Reading an antibody interface with an addiction module antitoxin

The surface this antibody Fv covers lies near the target's N-terminus, where an extended loop runs into a short helical turn and then a longer helix. The target is an addiction module antitoxin from Pseudomonadota. All structures and binding effects here are model predictions, not experimental findings.

Target sequence: MNEPLLDYDPASALRDPQAIALFMADAFETGDAGYIAKALGVVARAKGMTELAHETGLSREQLYRSFSEKGNPTLKTLLAVMRALGLDMTARVHGAS

Starting design: VH: QVQLVQSGAEVRKPGASVTVSCKTSGYTFTDHDIVWVRQAPGQGLEWMGVINPNSGITYFAQKFKGRVTLTRDTSTSTVFMELSSLRSDDTAIYYCARIVLYVIRGRIFTSFDFWGQGTLVTVSS VL: DIVMTQSPLSLPVTPGEAASISCRSSQSLLEIEGYNALDWYLQKPGQSPQLLIYLASERYTGVPHRFSGSGSGTEFTLKISRVEAEDVGVYYCMQSRRNFTFGQGTKVEIK

Co-folded model of the target and the binder:
């Protein structure tokens, strides 16, 4: 059975730490929890879900659910995943440039 | 220093296959996708396919689907392009290039920032 | 597939004069406001292509300021404000909005 030809998906190359940080910073600036969860899912899939599951202690199924548009990961889950992706969390004053 | 070094020129007869290698250095091999681009004599550039060296997932231009195989060896930081069922119009210089990302407001843009030196493949009866 | 059309295909220039190369796409390359998935590459004689401009207007590291890119949507221009002998070669635009397509190339040479 012939499979359709897939277009190149550049998100697959989103593994460089600086690119990941910029991608996630843009997502966090939206303030939209669903969009942020989805954006983390993009980065997680690019780095590898099996590896991430091992590093965080979560099942692959939990990671897929947590980082879908309807996902609502706990703060602990979010921090564990960000750490595994090589990201730190910080804060800045709202509206600052 | 980022470098992509390709294998040497090849001569083949129609119907044969050829493999071109692209050895990378100066960066983390699995952090960047690799594109293959060819240039027939006196002609422009056309993409052939992309490999994700981390996952091994590949993407192909429609023109080359079924004839191009892309593989990699992470232990040597090398990607390979095999073109099968060669025709005389496959005579070209074949390039590998590194894909770099630019992230703007959650959107991803790609460019080819480093290129191999090119490999001439000649297909003649 | 997105088709890229360059003009002119050949551009003889006198050193010190300006040069302008046009690139048109069959579909919009505007991904988000202000950002187009369009690159310019230079292939000097006997060399591999090299990246000059990305995002339609951003100069790649080490590219002289005499090179400037402009345009949005479907029409793009590369300008060289004062052509130097080292600028000879073939210039290609490339879209990356959906897969990759190069223009036919514009050969710039000294007359």
């Amino acid at each position: 059975m012939n499979e359709p030809l897939l277009d190149y998906d550049p998100a697959s190359a989103l593994r460089d730490p600086q690119a990941i940080a910029l991608f996630m910073a843009d997502a966090f600036e939206t303030g939209d929890a669903g969009y942020i969860a989805k954006a983390l899912g993009v980065v997680a899939r690019a780095k590898g879900m099996t590896e991430l599951a091992h590093e965080t202690g979560l099942s692959r199924e939990q990671l897929y659910r947590s980082f879908s548009e309807k996902g609502n990961p706990t703060l602990k889950t979010l921090l564990a995943v960000m750490r595994a992706l090589g990201l730190d969390m910080t804060a800045r004053v709202h509206g600052a440039s | 220093q980022v470098q992509l070094v390709q294998s040497g020129a090849e001569v083949r007869k129609p119907g044969a296959s050829v493999t071109v290698s692209c050895k990378t250095s100066g960066y983390t091999f699995t952090d960047h996708d690799i594109v293959w681009v060819r240039q027939a004599p006196g002609q422009g550039l056309e993409w052939m396919g992309v490999i994700n060296p981390n996952s091994g997932i590949t993407y192909f231009a429609q023109k080359f689907k079924g004839r191009v195989t892309l593989t990699r060896d992470t232990s040597t930081s090398t990607v390979f392009m095999e073109l099968s069922s060669l025709r005389s119009d496959d005579t070209a210089i074949y390039y590998c290039a590194r894909i770099v990302l630019y992230v703007i407001r959650g959107r991803i843009f790609t460019s080819f920032d480093f290129w191999g030196q090119g490999t001439l493949v000649t297909v003649s009866s | 597939d997105i088709v890229m059309t360059q003009s002119p295909l050949s551009l003889p220039v006198t050193p010190g004069e300006a040069a302008s190369i046009s690139c048109r796409s069959s579909q919009s390359l505007l991904e988000i406001e202000g950002y187009n998935a369009l690159d310019w590459y230079l292939q000097k004689p006997g060399q591999s292509p090299q990246l000059l401009i990305y995002l339609a207007s951003e100069r790649y590291t080490g590219v002289p300021h005499r090179f400037s890119g402009s345009g949005s949507g479907t029409e793009f221009t590369l300008k060289i404000s004062r052509v130097e002998a080292e600028d000879v070669g073939v210039y290609y635009c490339m879209q990356s909005r959906r897969n990759f397509t190069f223009g036919q190339g514009t050969k710039v040479e000294i007359k």

Residues are numbered sequentially along each chain, not by an antibody scheme. Each mutant is compared with the reference, the best design so far.

Heavy-chain N52 hydrogen-bonds to the target's S12 backbone, heavy-chain V103 rests on target A19, L22 and F23, and light-chain F100 lies against target Y8. After N52->Q, V103->M and F100->T, does the binder hold on more or less avidly? Less avidly, the model predicts. It finds no reliable pose, so contacts cannot reveal which edit is responsible.

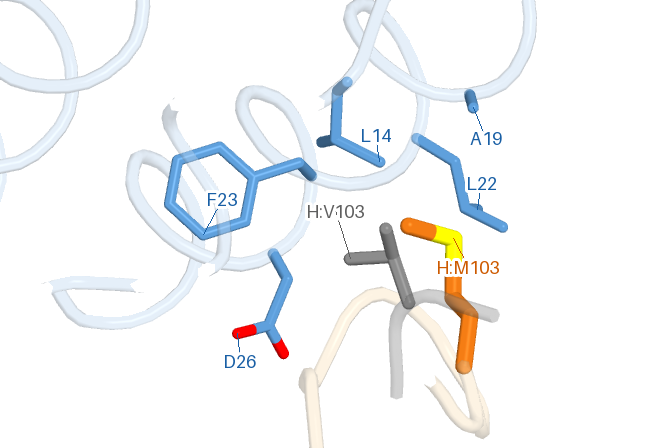
Heavy-chain V103->M near target A19, L22 and F23, with the old side chain gray, the new one orange and the target's residues blue. Each close-up shows one of several predicted models, with close polar atoms joined by dashes; the text counts only contacts that most of the models share.

Heavy-chain T30 bonds through its backbone to target R15, V103 covers the A19, L22 and F23 patch, and F109 has no lasting contact. Would swapping in T30->R, V103->I and F109->L be an upgrade? Yes, a predicted upgrade, and this mutant becomes the reference. R30 keeps the backbone bond, I103 covers the same patch, and L109 stays clear. Isoleucine's extra carbon may fill the patch better, though no edit can take sole credit.

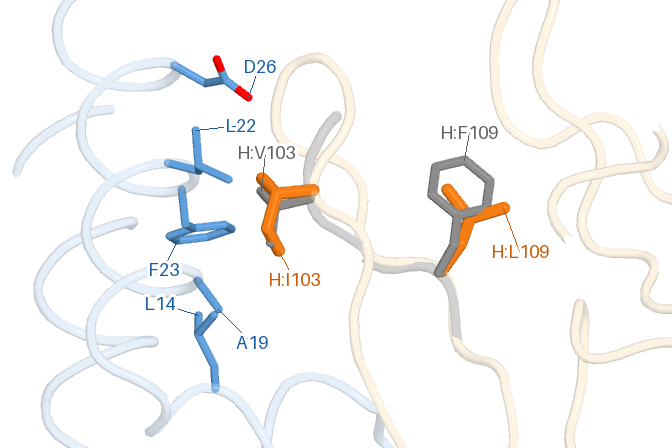
Heavy-chain V103->I and F109->L, with target A19, L22 and F23.

Heavy-chain I103 now sits on that patch, and light-chain F100 still meets target Y8. Are I103->K and F100->Y a good or bad idea? A bad idea, as modelled binding drops. Y100 stays against Y8, but the pose shifts and K103 leaves the patch for target L14. A charged tip probably suits the nonpolar patch poorly.

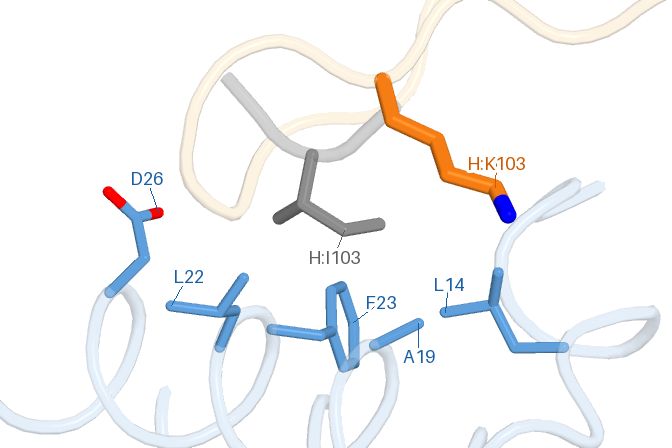
Heavy-chain I103->K near target L14, A19, L22 and F23.

Heavy-chain D31 touches target R15 and the like-charged D16, L101 touches A13 and L14, and I103 covers its patch. Do D31->N, L101->F and I103->V leave binding intact? No, they are predicted to impair it severely. N31 only grazes target S12 and R15, F101 shifts to P10, S12 and A13, and V103 keeps only F23. Valine reached the whole patch in the starting design, so the bulky phenylalanine may be displacing the loop.

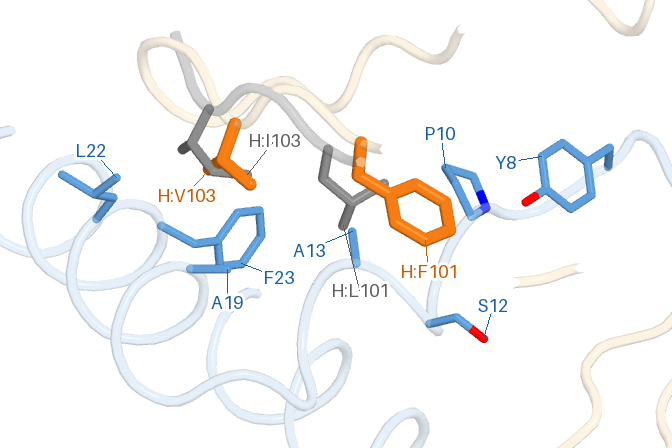
Heavy-chain L101->F and I103->V, with target P10, A13 and F23.

Heavy-chain P53 brushes target R15, while I108 nestles against P10, A11 and F23. Would P53->E and I108->K help or hurt? They hurt badly in the prediction. No dependable pose emerges, but placing lysine's charge among nonpolar residues is a plausible cause.

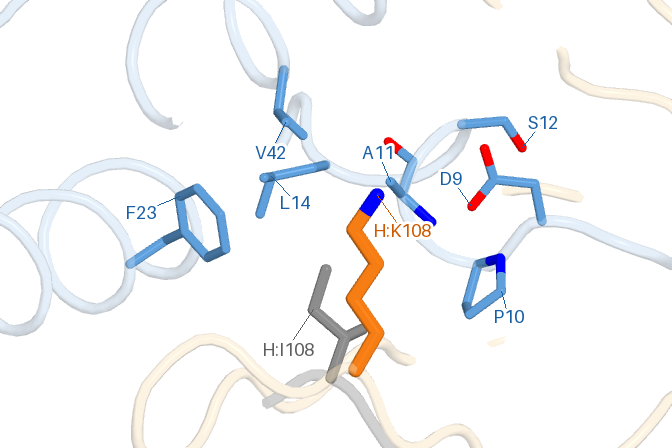
Heavy-chain I108->K, laid onto the reference pose, near target P10, A11 and F23.

Heavy-chain H32 only skims target R15 and D16, and S111 makes no steady contact. After H32->Y and S111->G, is binding more or less avid? More avid, the model suggests, and both edits join the reference. Y32 lies against target D16 and hydrogen-bonds to it, while G111 stays off the target. Tyrosine's longer reach and hydroxyl likely account for the gain.

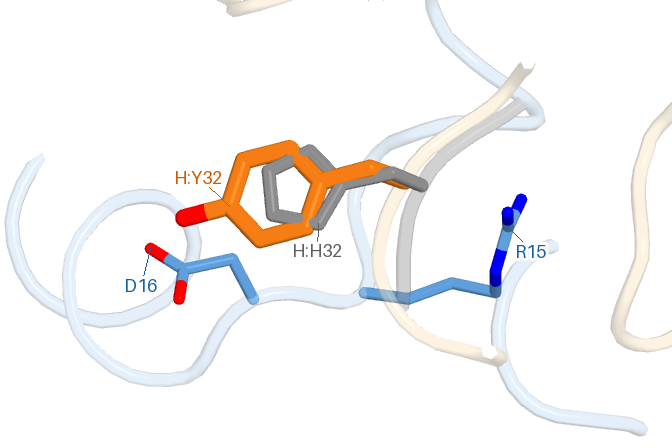
Heavy-chain H32->Y beside target R15 and D16.

Heavy-chain I57 has no persistent contact, and T110 leans on target P10. Suppose I57->G and T110->V go in: is that an upgrade? Yes, a computed upgrade, and both are carried forward. G57 makes no steady contact either, and V110 still meets P10. Trading a hydroxyl for a methyl may suit proline's nonpolar ring, but the unchanged contacts leave the cause open.

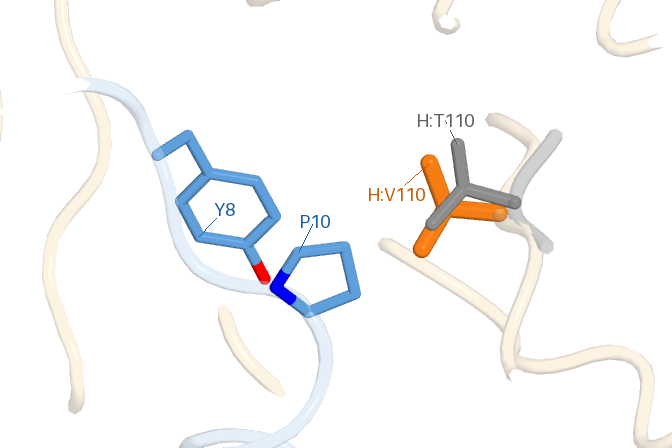
Heavy-chain T110->V beside target Y8 and P10.

Heavy-chain Y32 bonds to target D16, L101 touches A13 and L14, and I103 spans A19, L22 and F23. Good idea or bad to try Y32->R, L101->P and I103->W? Bad, with a steep fall in predicted affinity. R32 merely brushes target R15, P101 hardly reaches A13, and W103 trades L22 for L14. Losing the D16 bond and leucine's nonpolar contacts probably both matter.

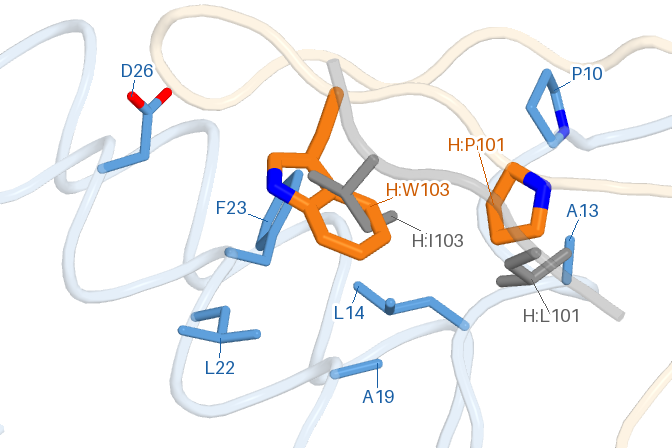
Heavy-chain I103->W and L101->P, with target A13, L14, A19, L22 and F23.

Heavy-chain D31 lies against target R15 and D16, and V110 against P10. Does binding survive D31->Q and V110->F? Poorly, as modelled binding is far weaker. Q31 keeps only D16, F110 adds target Y8, and heavy-chain Y32 loses its hold on D16. That disruption may outweigh any relief from removing the like charge.

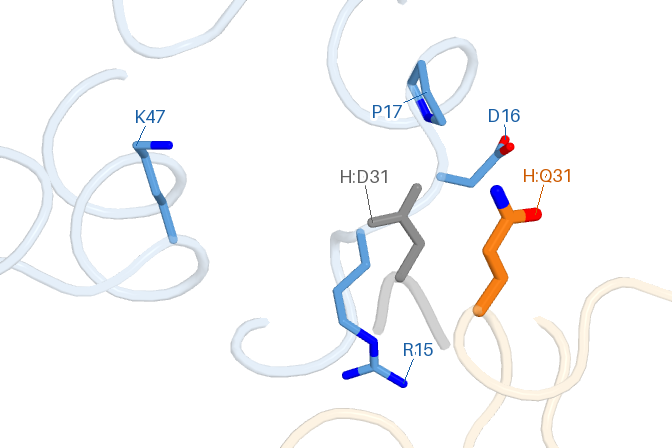
Heavy-chain D31->Q near target R15 and D16.

Heavy-chain P53 grazes target R15, and the backbones of R105 and G106 hydrogen-bond to D26. Would P53->L, R105->T and G106->P help or hurt? They are expected to hurt greatly. L53 still only grazes R15. T105 touches target F23, D26 and A27 and bonds to Y35, while P106 meets Y35 and A39. Both backbone bonds to D26 vanish, and proline, lacking an amide hydrogen, probably cannot support that arrangement.

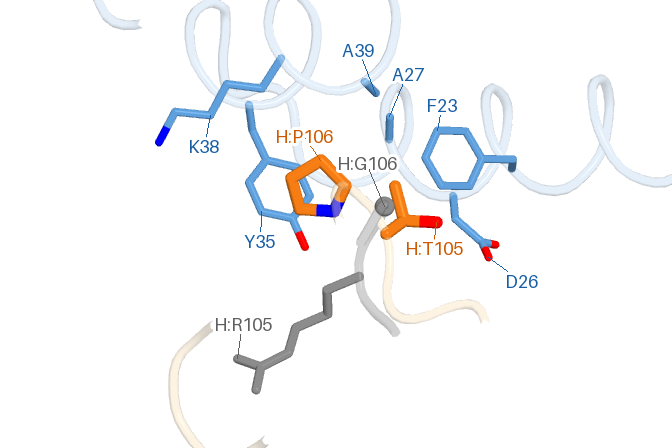
Heavy-chain R105->T and G106->P, with the old binder laid onto the new pose, near target F23, D26 and Y35.

Heavy-chain I103 covers target A19, L22 and F23, and light-chain F100 adjoins Y8. With I103->T and F100->L, is the grip more or less avid? Far less avid, by prediction. L100 still meets Y8, but T103 retains only F23, bonding to its backbone, and heavy-chain G106 loses its bond to target D26. Threonine seems too small and polar for the patch.

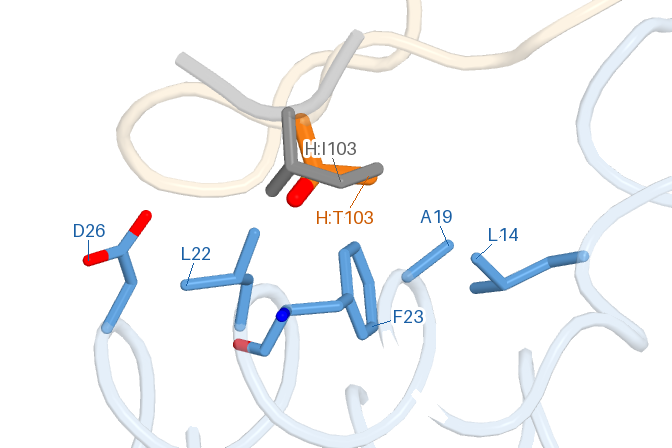
Heavy-chain I103->T near target A19, L22, F23 and D26.

Heavy-chain D33 hydrogen-bonds to target Y8, touches A13 and forms a salt bridge with R15, while I104 skims D26. Would D33->L and I104->T be an upgrade? No, a large predicted downgrade. The binder adopts a different pose, with L33 just reaching target P10 and T104 bonding to D16. Leucine can supply neither of aspartate's polar links, which likely helped set the pose.

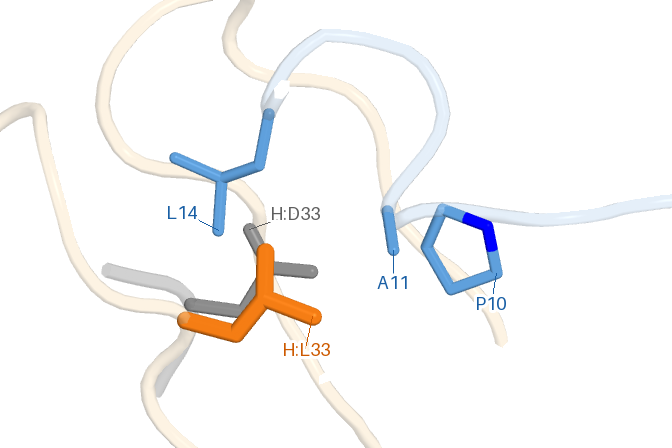
Heavy-chain D33->L, with the old binder laid onto the new pose, near target P10, A11 and L14.

Heavy-chain L101 rests on target A13 and L14, and R105 makes a backbone bond to D26. Are L101->Q and R105->Y a good or bad idea? A bad one, since computed affinity falls sharply. Y105 keeps the bond, while Q101 bonds to the target's A13 backbone but loses L14. The new hydrogen bond apparently does not repay the lost nonpolar contact.

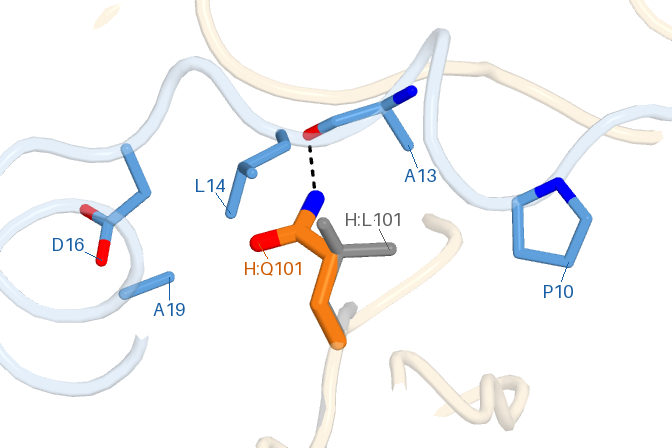
Heavy-chain L101->Q beside target A13 and L14.

Heavy-chain D31 touches target R15 and D16, and D33 links Y8 and R15. Do D31->W and D33->L leave binding intact? No, predicted binding is badly impaired. Without a trustworthy pose the cause is uncertain, though losing D33's polar links is again a suspect.

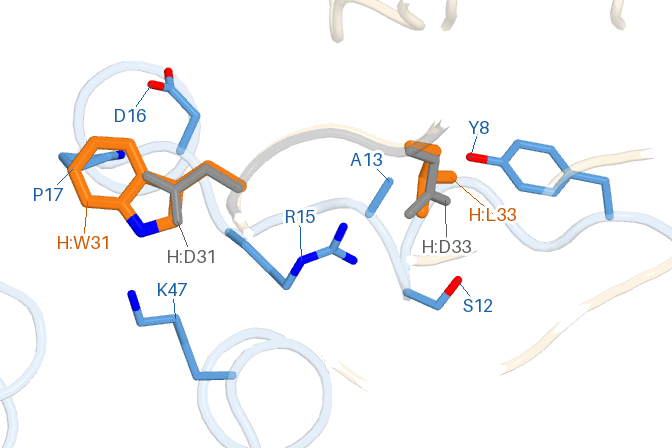
Heavy-chain D31->W and D33->L, laid onto the reference pose, near target Y8, R15 and D16.

Heavy-chain D31, Y32 and D33 together engage target Y8, A13, R15 and D16. Would D31->N, Y32->R and D33->S help or hurt? They hurt a great deal in the model. N31 touches D16, R32 scarcely reaches it, and S33 only brushes Y8 and A13. This stretch loses its salt bridge and hydrogen bonds, and arginine's opposite charge does not appear to compensate.

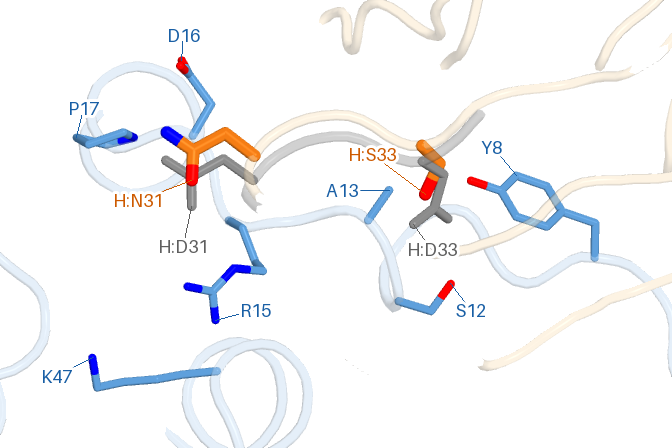
Heavy-chain D31->N and D33->S near target Y8, A13, R15 and D16.

Heavy-chain D31 adjoins target R15 and D16, Y59 lies along L6, D7 and Y8, and I108 meets P10, A11 and F23. After D31->Q, Y59->V and I108->Y, is binding more or less avid? Much less avid, the model predicts. Q31 loses R15 and V59 loses L6, while Y108 keeps isoleucine's partners and adds target V42. The two losses or crowding by tyrosine could be responsible.

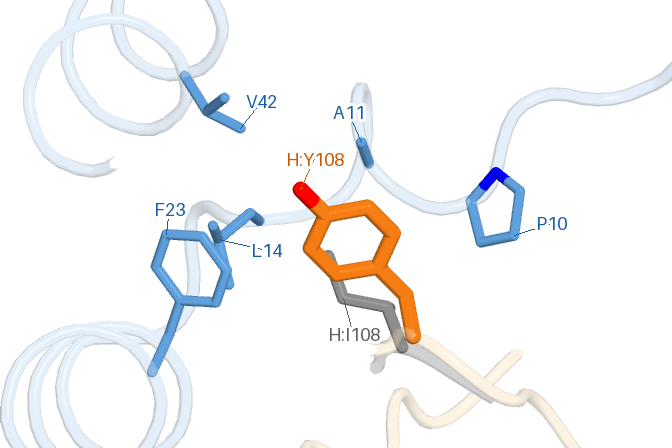
Heavy-chain I108->Y among target P10, A11, F23 and V42.

The best design is therefore the reference carrying heavy-chain T30->R, H32->Y, I57->G, V103->I, F109->L, T110->V and S111->G. It is predicted to bind far better than the starting design, with a confidently modelled interface.

Final design: VH: QVQLVQSGAEVRKPGASVTVSCKTSGYTFRDYDIVWVRQAPGQGLEWMGVINPNSGGTYFAQKFKGRVTLTRDTSTSTVFMELSSLRSDDTAIYYCARIVLYIIRGRILVGFDFWGQGTLVTVSS VL: DIVMTQSPLSLPVTPGEAASISCRSSQSLLEIEGYNALDWYLQKPGQSPQLLIYLASERYTGVPHRFSGSGSGTEFTLKISRVEAEDVGVYYCMQSRRNFTFGQGTKVEIK

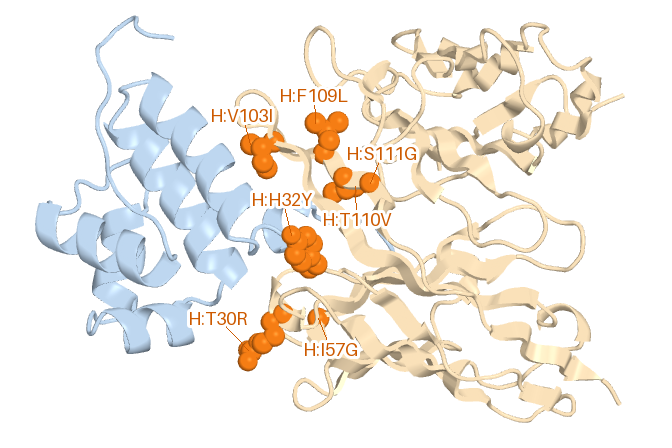
The final complex, with the target pale blue, the binder pale orange and side chains that differ from the start as orange spheres.

The predictions favor medium-sized aliphatic side chains on the target's nonpolar face: heavy-chain L101 on A13 and L14, I103 on A19, L22 and F23, I108 on P10, A11 and F23, and V110 on P10. Along the target's N-terminal loop, they favor keeping heavy-chain Y59 and light-chain F100 as aromatic partners for Y8. Light-chain R98 and N99, never varied, supply polar partners for target D7.

At the polar edge, they favor an acid at heavy-chain 33 for target Y8 and R15, tyrosine at 32 for D16, and a backbone at 105 and 106 free to bond with D26. Heavy-chain D31 also looks worth keeping, despite the like charge nearby. Because edits always came in groups, each preference is an inference, but the predictions argue against charged, polar or aromatic replacements at the aliphatic positions, proline at heavy-chain 101 or 106, and removal of heavy-chain D33.